The target, Protein yippee-like: MVKTFQHYLGSECHRTYSCVHCRAHLAGHTDLISKSFQGSQGRAYLFNEVVNVDSGIPQERLLLTGMHAVSDIHCKCCKTTLGWKYERAYENSQKYKEGKFIIELIHMIKDNGWS

The starting design, an 80-residue minibinder: QKALKRLIYLAEKVMKKLGFSKELIKLYKELVEAVKKGDRQEVFVIGMMFISAIAKHRKVEDERDEMIDILEEEFPDLPQ

Backbone model:
């Protein structure tokens, strides 16, 4: 991991989500788009941007809302698979997801700034 | 419905705080129209697009939070 940087979500991201396994920052609350998604292992959040993740190879996957190309994402620090990035949505009604990230709740902990 | 009218109100309040950019005005008009038509899928999608467009703006964080919560409560079926 010599060339891997752990990105800190600074004071601009008052409330943050971190990897439950290694506590690396994953996303700021100001990038949360939706709490209403389903991952493979339970509920998931949709984020505009995330940090400290690596994307795998894009794969076509038939989801509940139709065919998508997705890349599994994993924590750069501990390598835990966290969810996926939507690379492409083939249905027009689903294209709002393109470029966005799903992280499953079981992999996150609310960190910094939460009451 | 009452919660969806609240969603529209919050979108308007956000624009008053951030400014009436072309992007936000377009999304707001589409949201209002989707609510009037009763097109629940369209309301959900456009609502999320509006929420995405206002990401990172701390001064509307409370409004943004409430909009996210309204969509969660009103649309219990969880898409992938």
């Amino acid at each position: 991991m010599v060339k891997t940087f752990q990105h800190y979500l600074g004071s601009e991201c008052h409330r943050t989500y971190s990897c439950v396994h290694c506590r690396a920052h994953l996303a700021g609350h100001t990038d949360l788009i939706s709490k209403s998604f389903q991952g493979s292992q339970g509920r998931a959040y949709l984020f505009n941007e995330v940090v400290n993740v690596d994307s795998g190879i894009p794969q076509e996957r038939l989801l509940l809302t139709g065919m998508h190309a997705v890349s599994d994402i994993h924590c750069k620090c501990c390598k835990t698979t966290l969810g996926w990035k939507y690379e492409r949505a083939y249905e027009n009604s689903q294209k709002y997801k393109e470029g966005k990230f799903i992280i499953e709740l079981i992999h996150m902990i609310k960190d910094n700034g939460w009451s | 419905q009452k919660a969806l009218k609240r969603l529209i109100y919050l979108a308007e309040k956000v624009m008053k705080k951030l400014g009436f950019s072309k992007e936000l005005i377009k999304l707001y008009k589409e949201l209002v129209e989707a609510v009037k038509k009763g097109d629940r899928q369209e309301v959900f999608v456009i609502g999320m697009m509006f929420i995405s467009a206002i990401a990172k703006h701390r001064k509307v964080e409370d409004e943004r939070d409430e909009m996210i919560d309204i969509l969660e409560e009103e649309f219990p079926d969880l898409p992938q």

The site centered on target loop residues L32 to Q38, together with R15, H29, T30, D31 and a helical patch around Y96. Binder helix 3 lay against target I33 and Y96, helix 4 paired acidic side chains with target R15, K35 and R43, and the C-terminal tail reached target Q38 and L64. All structures here were computed rather than measured, so every effect on binding is a prediction. Below, residues belong to the binder unless identified as the target's.

## Variant 1

The variant carrying A55->H, K56->L and D69->W was predicted to lose much of its affinity. K56 had formed salt bridges with target D31 and E49, and D69 with target K35, while A55 had only grazed the surface. The mutant could not be placed reliably on the target, so lost charge pairing and added bulk were both possible causes. The starting design remained the reference, the best design so far.

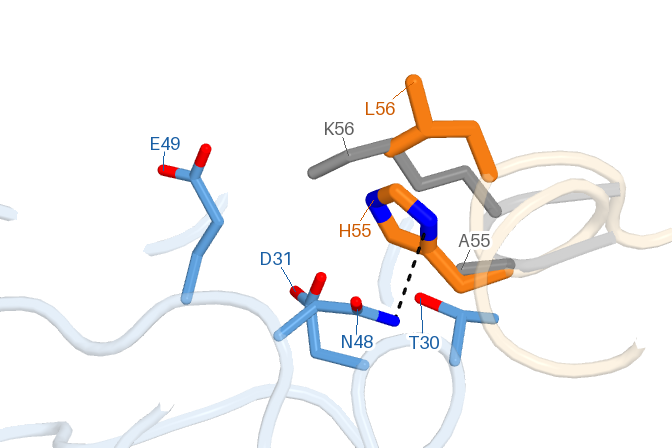
A55->H and K56->L near target T30, D31, N48 and E49, with old side chains in gray, new ones in orange and target residues in blue. Only one of the repeated predictions is pictured each time, with dashes for its possible hydrogen bonds; the discussion ignores those that don't recur across predictions.

## Variant 2

Taken together, V45->Q, R58->Q and D69->E appeared binding-neutral in the model. Q45 added target S93 to its contact with target Y96, and Q58 hydrogen-bonded to target E12 and H14, where arginine had packed. E69, though still acidic, lost the salt bridge to target K35. Gains and losses may have canceled, and none of the mutations was kept.

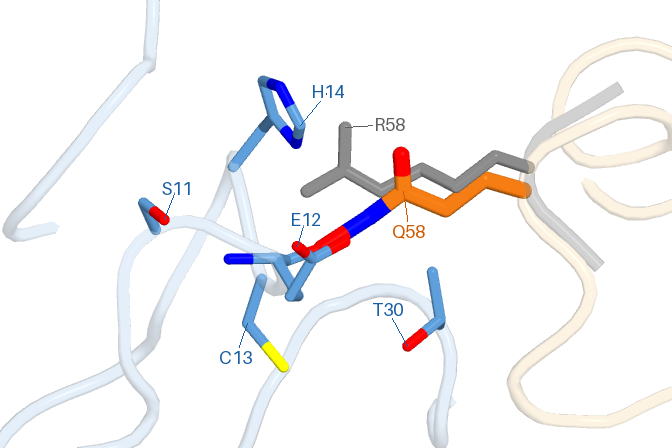
R58->Q beside target E12, C13 and H14.

## Variant 3

The modeled complex suggested that F44->H, M49->Y and K56->G tightened binding. In helix 3, H44 gave up phenylalanine's contact with target S36, while Y49 still packed against target Y96 and added a hydrogen bond to its backbone. G56 shed lysine's salt bridges but retained the backbone hydrogen bond with target T30. Tyrosine's added bond and glycine's flexibility were plausible contributors, but their effects could not be separated. This variant became the reference.

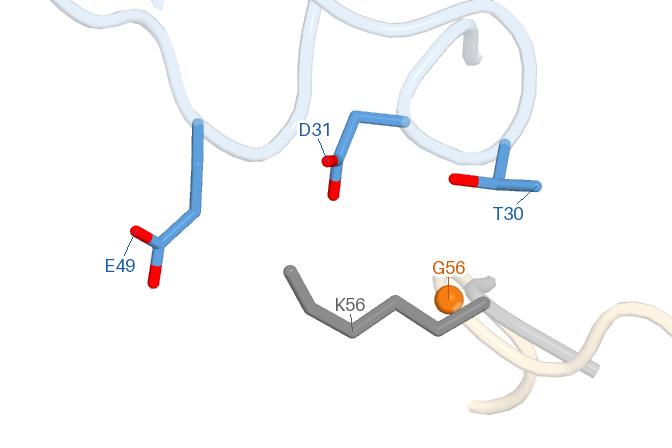
K56->G beside target T30, D31 and E49.

## Variant 4

Relative to the new reference, V45->T made the predicted interaction neither stronger nor weaker. Threonine, similar to valine in shape but polar, stayed against target S93 and lost touch with target Y96. That contact seemed dispensable, and V45 was retained.

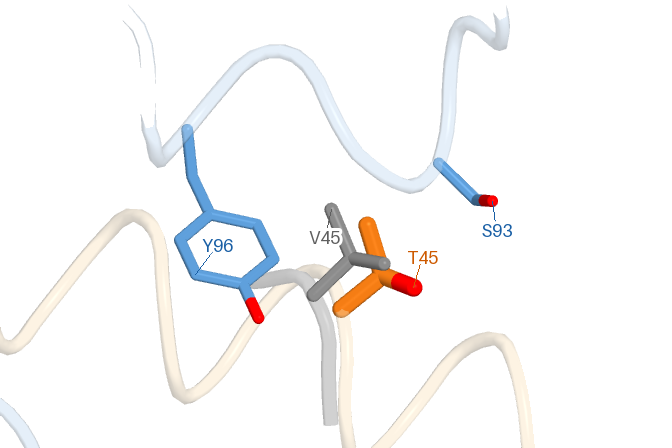
V45->T beside target S93 and Y96.

## Variant 5

With A55->G, the binder was expected to bind about as strongly as before. Removing the methyl group from this loop residue ended its packing against target N48, while nearby S52 gained hydrogen bonds to target N48 and K100, perhaps in compensation. The reference was unchanged.

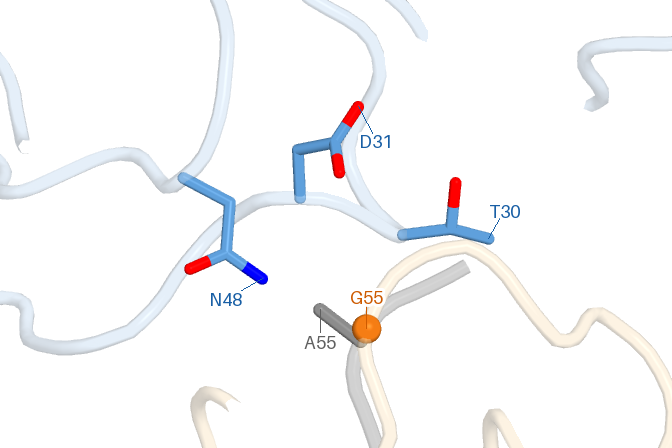
A55->G near target T30, D31 and N48.

## Variant 6

As a result of I68->W, much of the predicted affinity was lost. From helix 4, isoleucine had rested against target L32, I33 and K35. Tryptophan lay along target S34 to S36 instead, and despite its new hydrogen bonds, the salt bridges from D69 to target K35 and from E72 to target R43 disappeared. The large ring probably disturbed the seating of the helix, and I68 stayed.

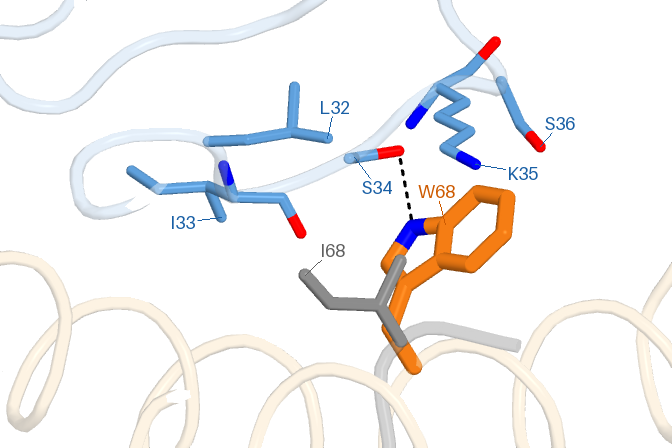
I68->W against target L32 to S36.

## Variant 7

The G56->L variant lost affinity in the model and was set aside. Leucine preserved the backbone hydrogen bond with target T30 and added packing there, but A55 lost its packing against target N48, as did E61 against target H29. Although S52 gained contacts, the result suggested that this loop fitted better without a side chain at position 56.

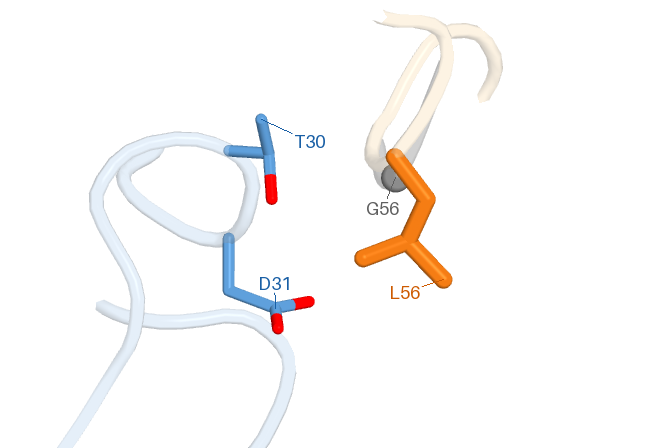
G56->L beside target T30 and D31.

## Variant 8

In combination, R58->S, D65->E and I68->W were predicted to disfavor binding strongly. S58 largely withdrew from the target, whereas E65 preserved aspartate's bonds to target R15 and H29. W68 again lay along target S34 to S36, and the bridge from D69 to target K35 again broke. Given variant 6, tryptophan alone could have accounted for the loss. The set was discarded.

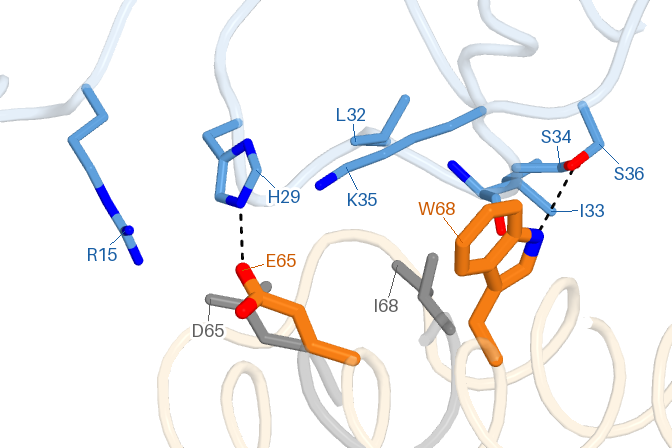
I68->W and D65->E with target R15, H29 and L32 to S36.

## Variant 9

The modeled complex suggested that R58->Y left binding essentially unchanged. Arginine had hydrogen-bonded to the backbone of target C13; tyrosine leaned on target H14 instead, and both touched target T30. This loop position apparently did not require a positive charge. The reference stood.

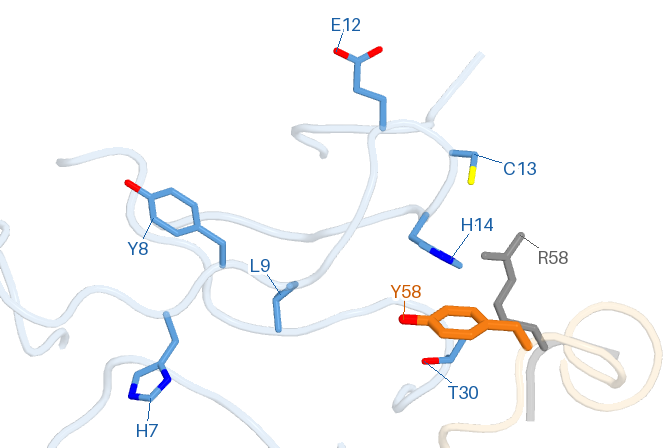
R58->Y near target C13, H14 and T30.

## Variant 10

Relative to the reference, R64->W made the computed interaction far weaker. Arginine had reached from helix 4 to hydrogen-bond with the backbone of target T30 and L32. Tryptophan packed against target H29, T30 and L32 but bonded only to the last. A rigid indole probably could not replace a flexible side chain able to donate hydrogen bonds in several directions. R64 was retained.

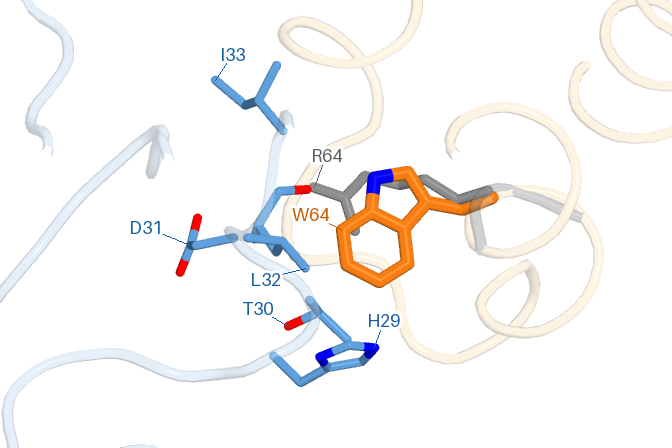
R64->W against target H29 to I33.

## Variant 11

With E72->I, the binder was predicted to hold the target about as tightly as before. The salt bridge from helix 4 to target R43 gave way to packing against target K35 and S36, apparently an even exchange. The mutation was not carried forward.

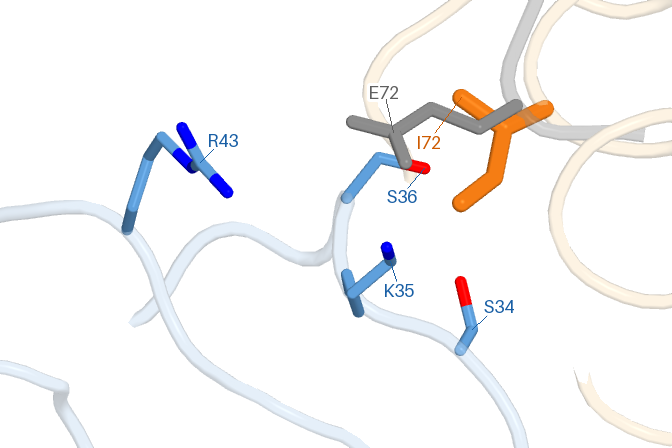
E72->I near target K35, S36 and R43.

## Variant 12

As a result of E61->K, I68->V and Q80->T, predicted affinity fell. Reversing the charge at position 61 removed its salt bridge to target R15 and left lysine without a stable partner. The smaller V68 reached target I33 but no longer target L32 or K35, and in the tail T80 lost the backbone hydrogen bond to target Y86. Any of these could have mattered, and none was adopted.

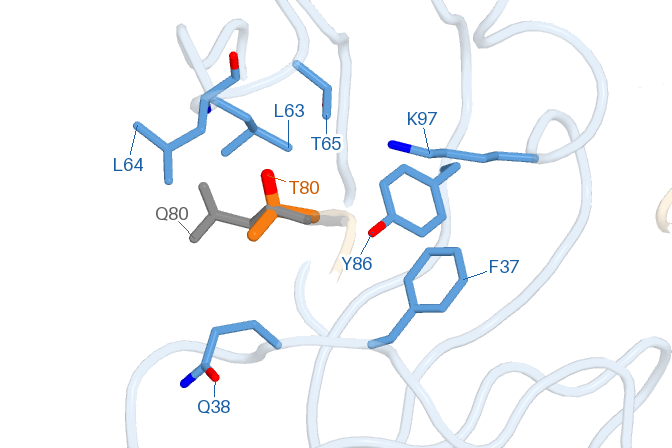
Q80->T among target Q38, L63, L64, T65, Y86 and K97.

## Variant 13

The variant combining G56->D, I68->L and E72->L lost affinity in the model. D56 gave up the backbone hydrogen bond with target T30 and placed an acid where lysine had once paired with acidic target residues. L68 kept isoleucine's partners, and L72 exchanged its salt bridge for packing, much as I72 had. Elsewhere, Y49 lost its bond to target Y96. Aspartate was a plausible but unproven cause, and the reference stood.

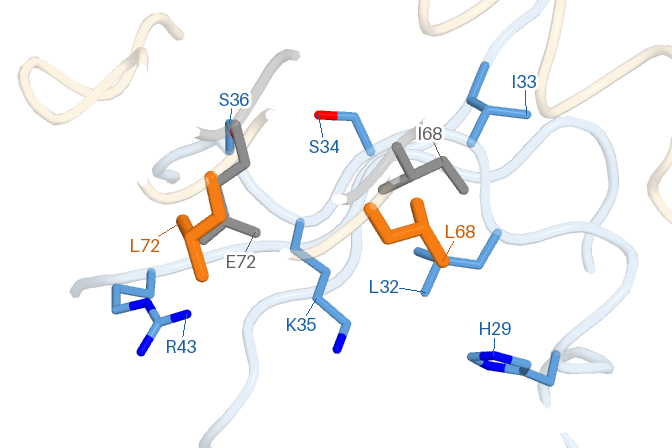
I68->L and E72->L along target L32 to S36 and R43.

## Variant 14

Taken on its own, R58->S appeared binding-neutral in the prediction. Serine lost arginine's bond to target C13 and only brushed target T30, at no evident cost. It was therefore unlikely to have driven the loss in variant 8. R58 stayed.

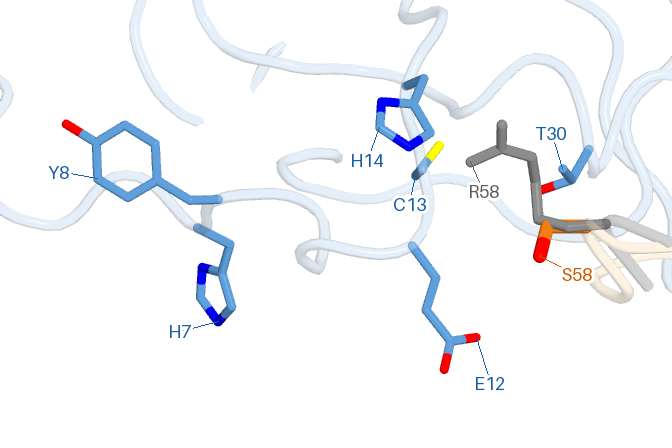
R58->S near target E12, C13, H14 and T30.

## Variant 15

The modeled complex suggested that E72->L, L78->E and Q80->D loosened binding. L72 again traded target R43 for target K35 and S36. E78 gained hydrogen bonds to target S36 and Y96, while D80 formed a salt bridge with target K97 but left target Q38 and L64. The contacts did not clearly explain the loss, although stripping water from the new carboxylates may have been costly. The variant was dropped.

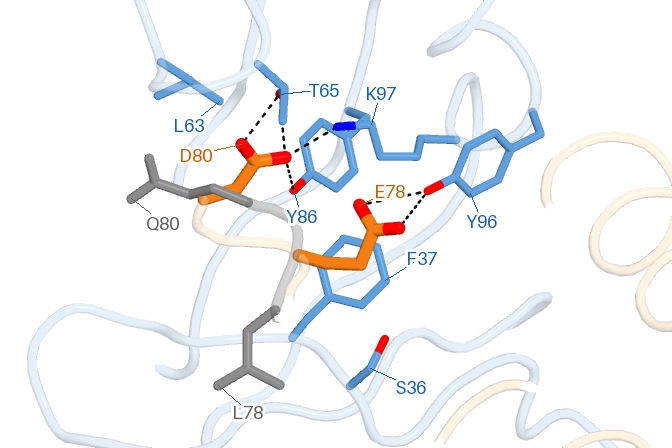
Q80->D and L78->E with target S36, F37, Y86, Y96 and K97.

## Variant 16

Compared with the reference, A55->E, P79->G and Q80->L made the predicted interaction much weaker. E55 brought a negative charge close to target D31, and neighboring G56 lost its bond with target T30. In the tail, the backbone pairing of position 79 shifted from target Q38 to target S36, and L80 lacked glutamine's hydrogen bond to target L64. Charge repulsion and a displaced tail may both have contributed. Nothing was kept.

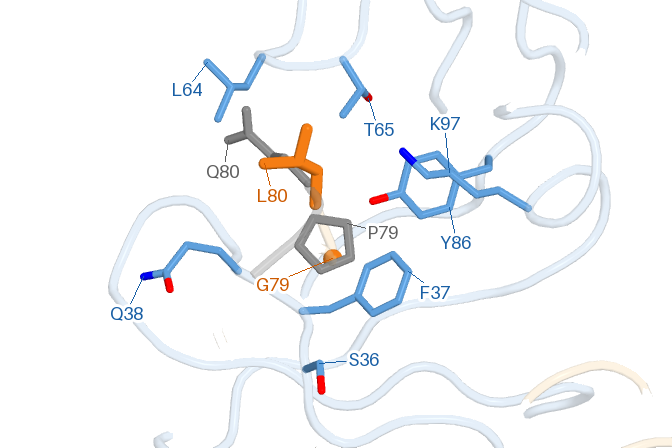
Q80->L and P79->G near target S36, Q38, L64 and Y86.

## Variant 17

With M48->L, the binder was expected to bind about as well as the reference. Methionine had spanned target I33 and Y96, whereas the shorter leucine reached only the latter. S52, a turn along helix 3, now packed against target I33, possibly making up the difference. M48 remained.

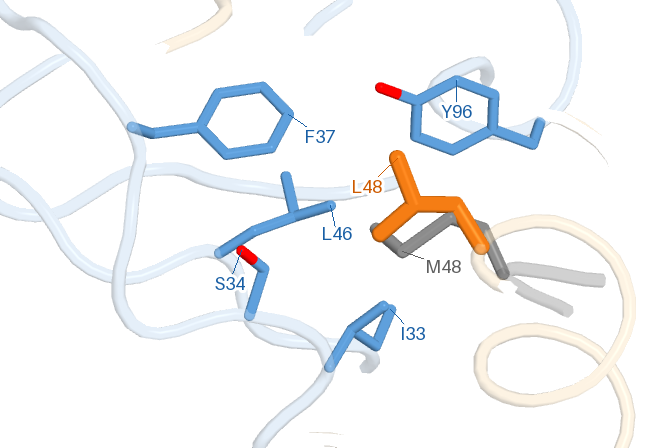
M48->L near target I33, F37 and Y96.

## Variant 18

Following K59->F, predicted affinity was neither gained nor lost. Neither side chain made lasting contact with the target from this loop position, which probably explained why so large a chemical change mattered so little. The reference was unchanged.

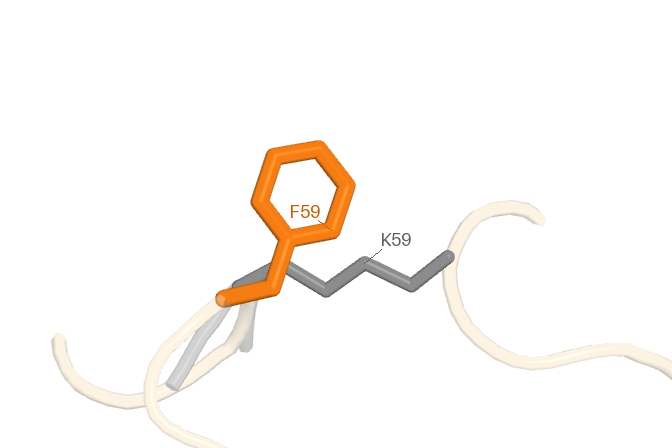
K59->F, with no target residue close enough to be drawn.

## Variant 19

The S52->A variant was predicted to gain affinity. In the reference, this helix 3 serine had only skimmed target I33, N48 and K100, whereas alanine packed against target I33. Removing a poorly satisfied hydroxyl beside a hydrophobic side chain may have helped, as may alanine's preference for helices. The gain came despite the loss of a backbone hydrogen bond from Q80 to target T65, and the mutation was kept.

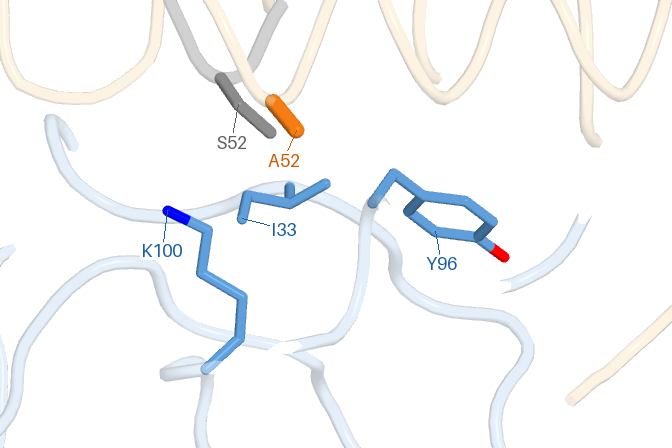
S52->A beside target I33, Y96 and K100.

## The resulting design

The best design overall was variant 19: QKALKRLIYLAEKVMKKLGFSKELIKLYKELVEAVKKGDRQEVHVIGMYFIAAIAGHRKVEDERDEMIDILEEEFPDLPQ

It carried F44->H, M49->Y, S52->A and K56->G. Its interface was modeled with confidence, and it was predicted to bind far better than the starting design.

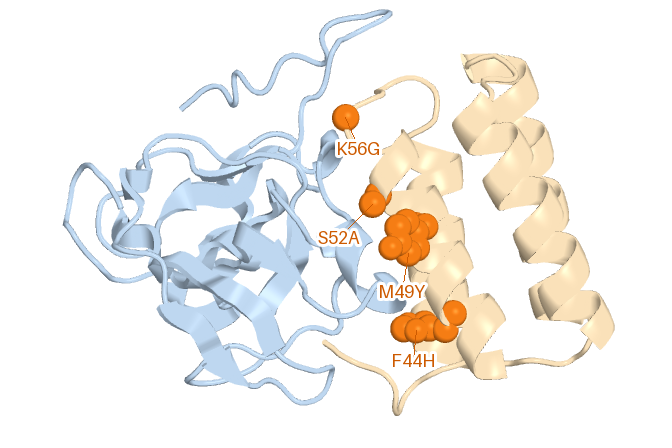
The final complex, with the target in pale blue, the binder in pale orange and side chains that differ from the start as orange spheres.

## What the target wanted

On helix 3, the predictions favored a largely nonpolar face: I51 and a small A52 against target I33, with M48 and Y49 against target Y96. Y49 also hydrogen-bonded to the backbone of target N92 and K95 in the final model, although its benefit was never tested alone. In the following loop, glycine was preferred at position 56, whose backbone bonded to target T30.

On helix 4, they favored arginine at 64 to bond with the target backbone, and a medium-sized aliphatic residue such as isoleucine at 68. Acidic E61 and D65 paired with target R15, and D69 with target K35, though none was mutated alone. Positions 45, 48, 58, 59 and 72 tolerated the single substitutions tried.

The predictions argued against tryptophan at 64 or 68 and leucine at 56. Less certainly, because the evidence came from combined mutations, they disfavored acids at 55 or 56, lysine at 61 and changes to the tail. Added bulk often made new contacts without improving predicted binding; a close fit around target T30 to K35 appeared to matter more.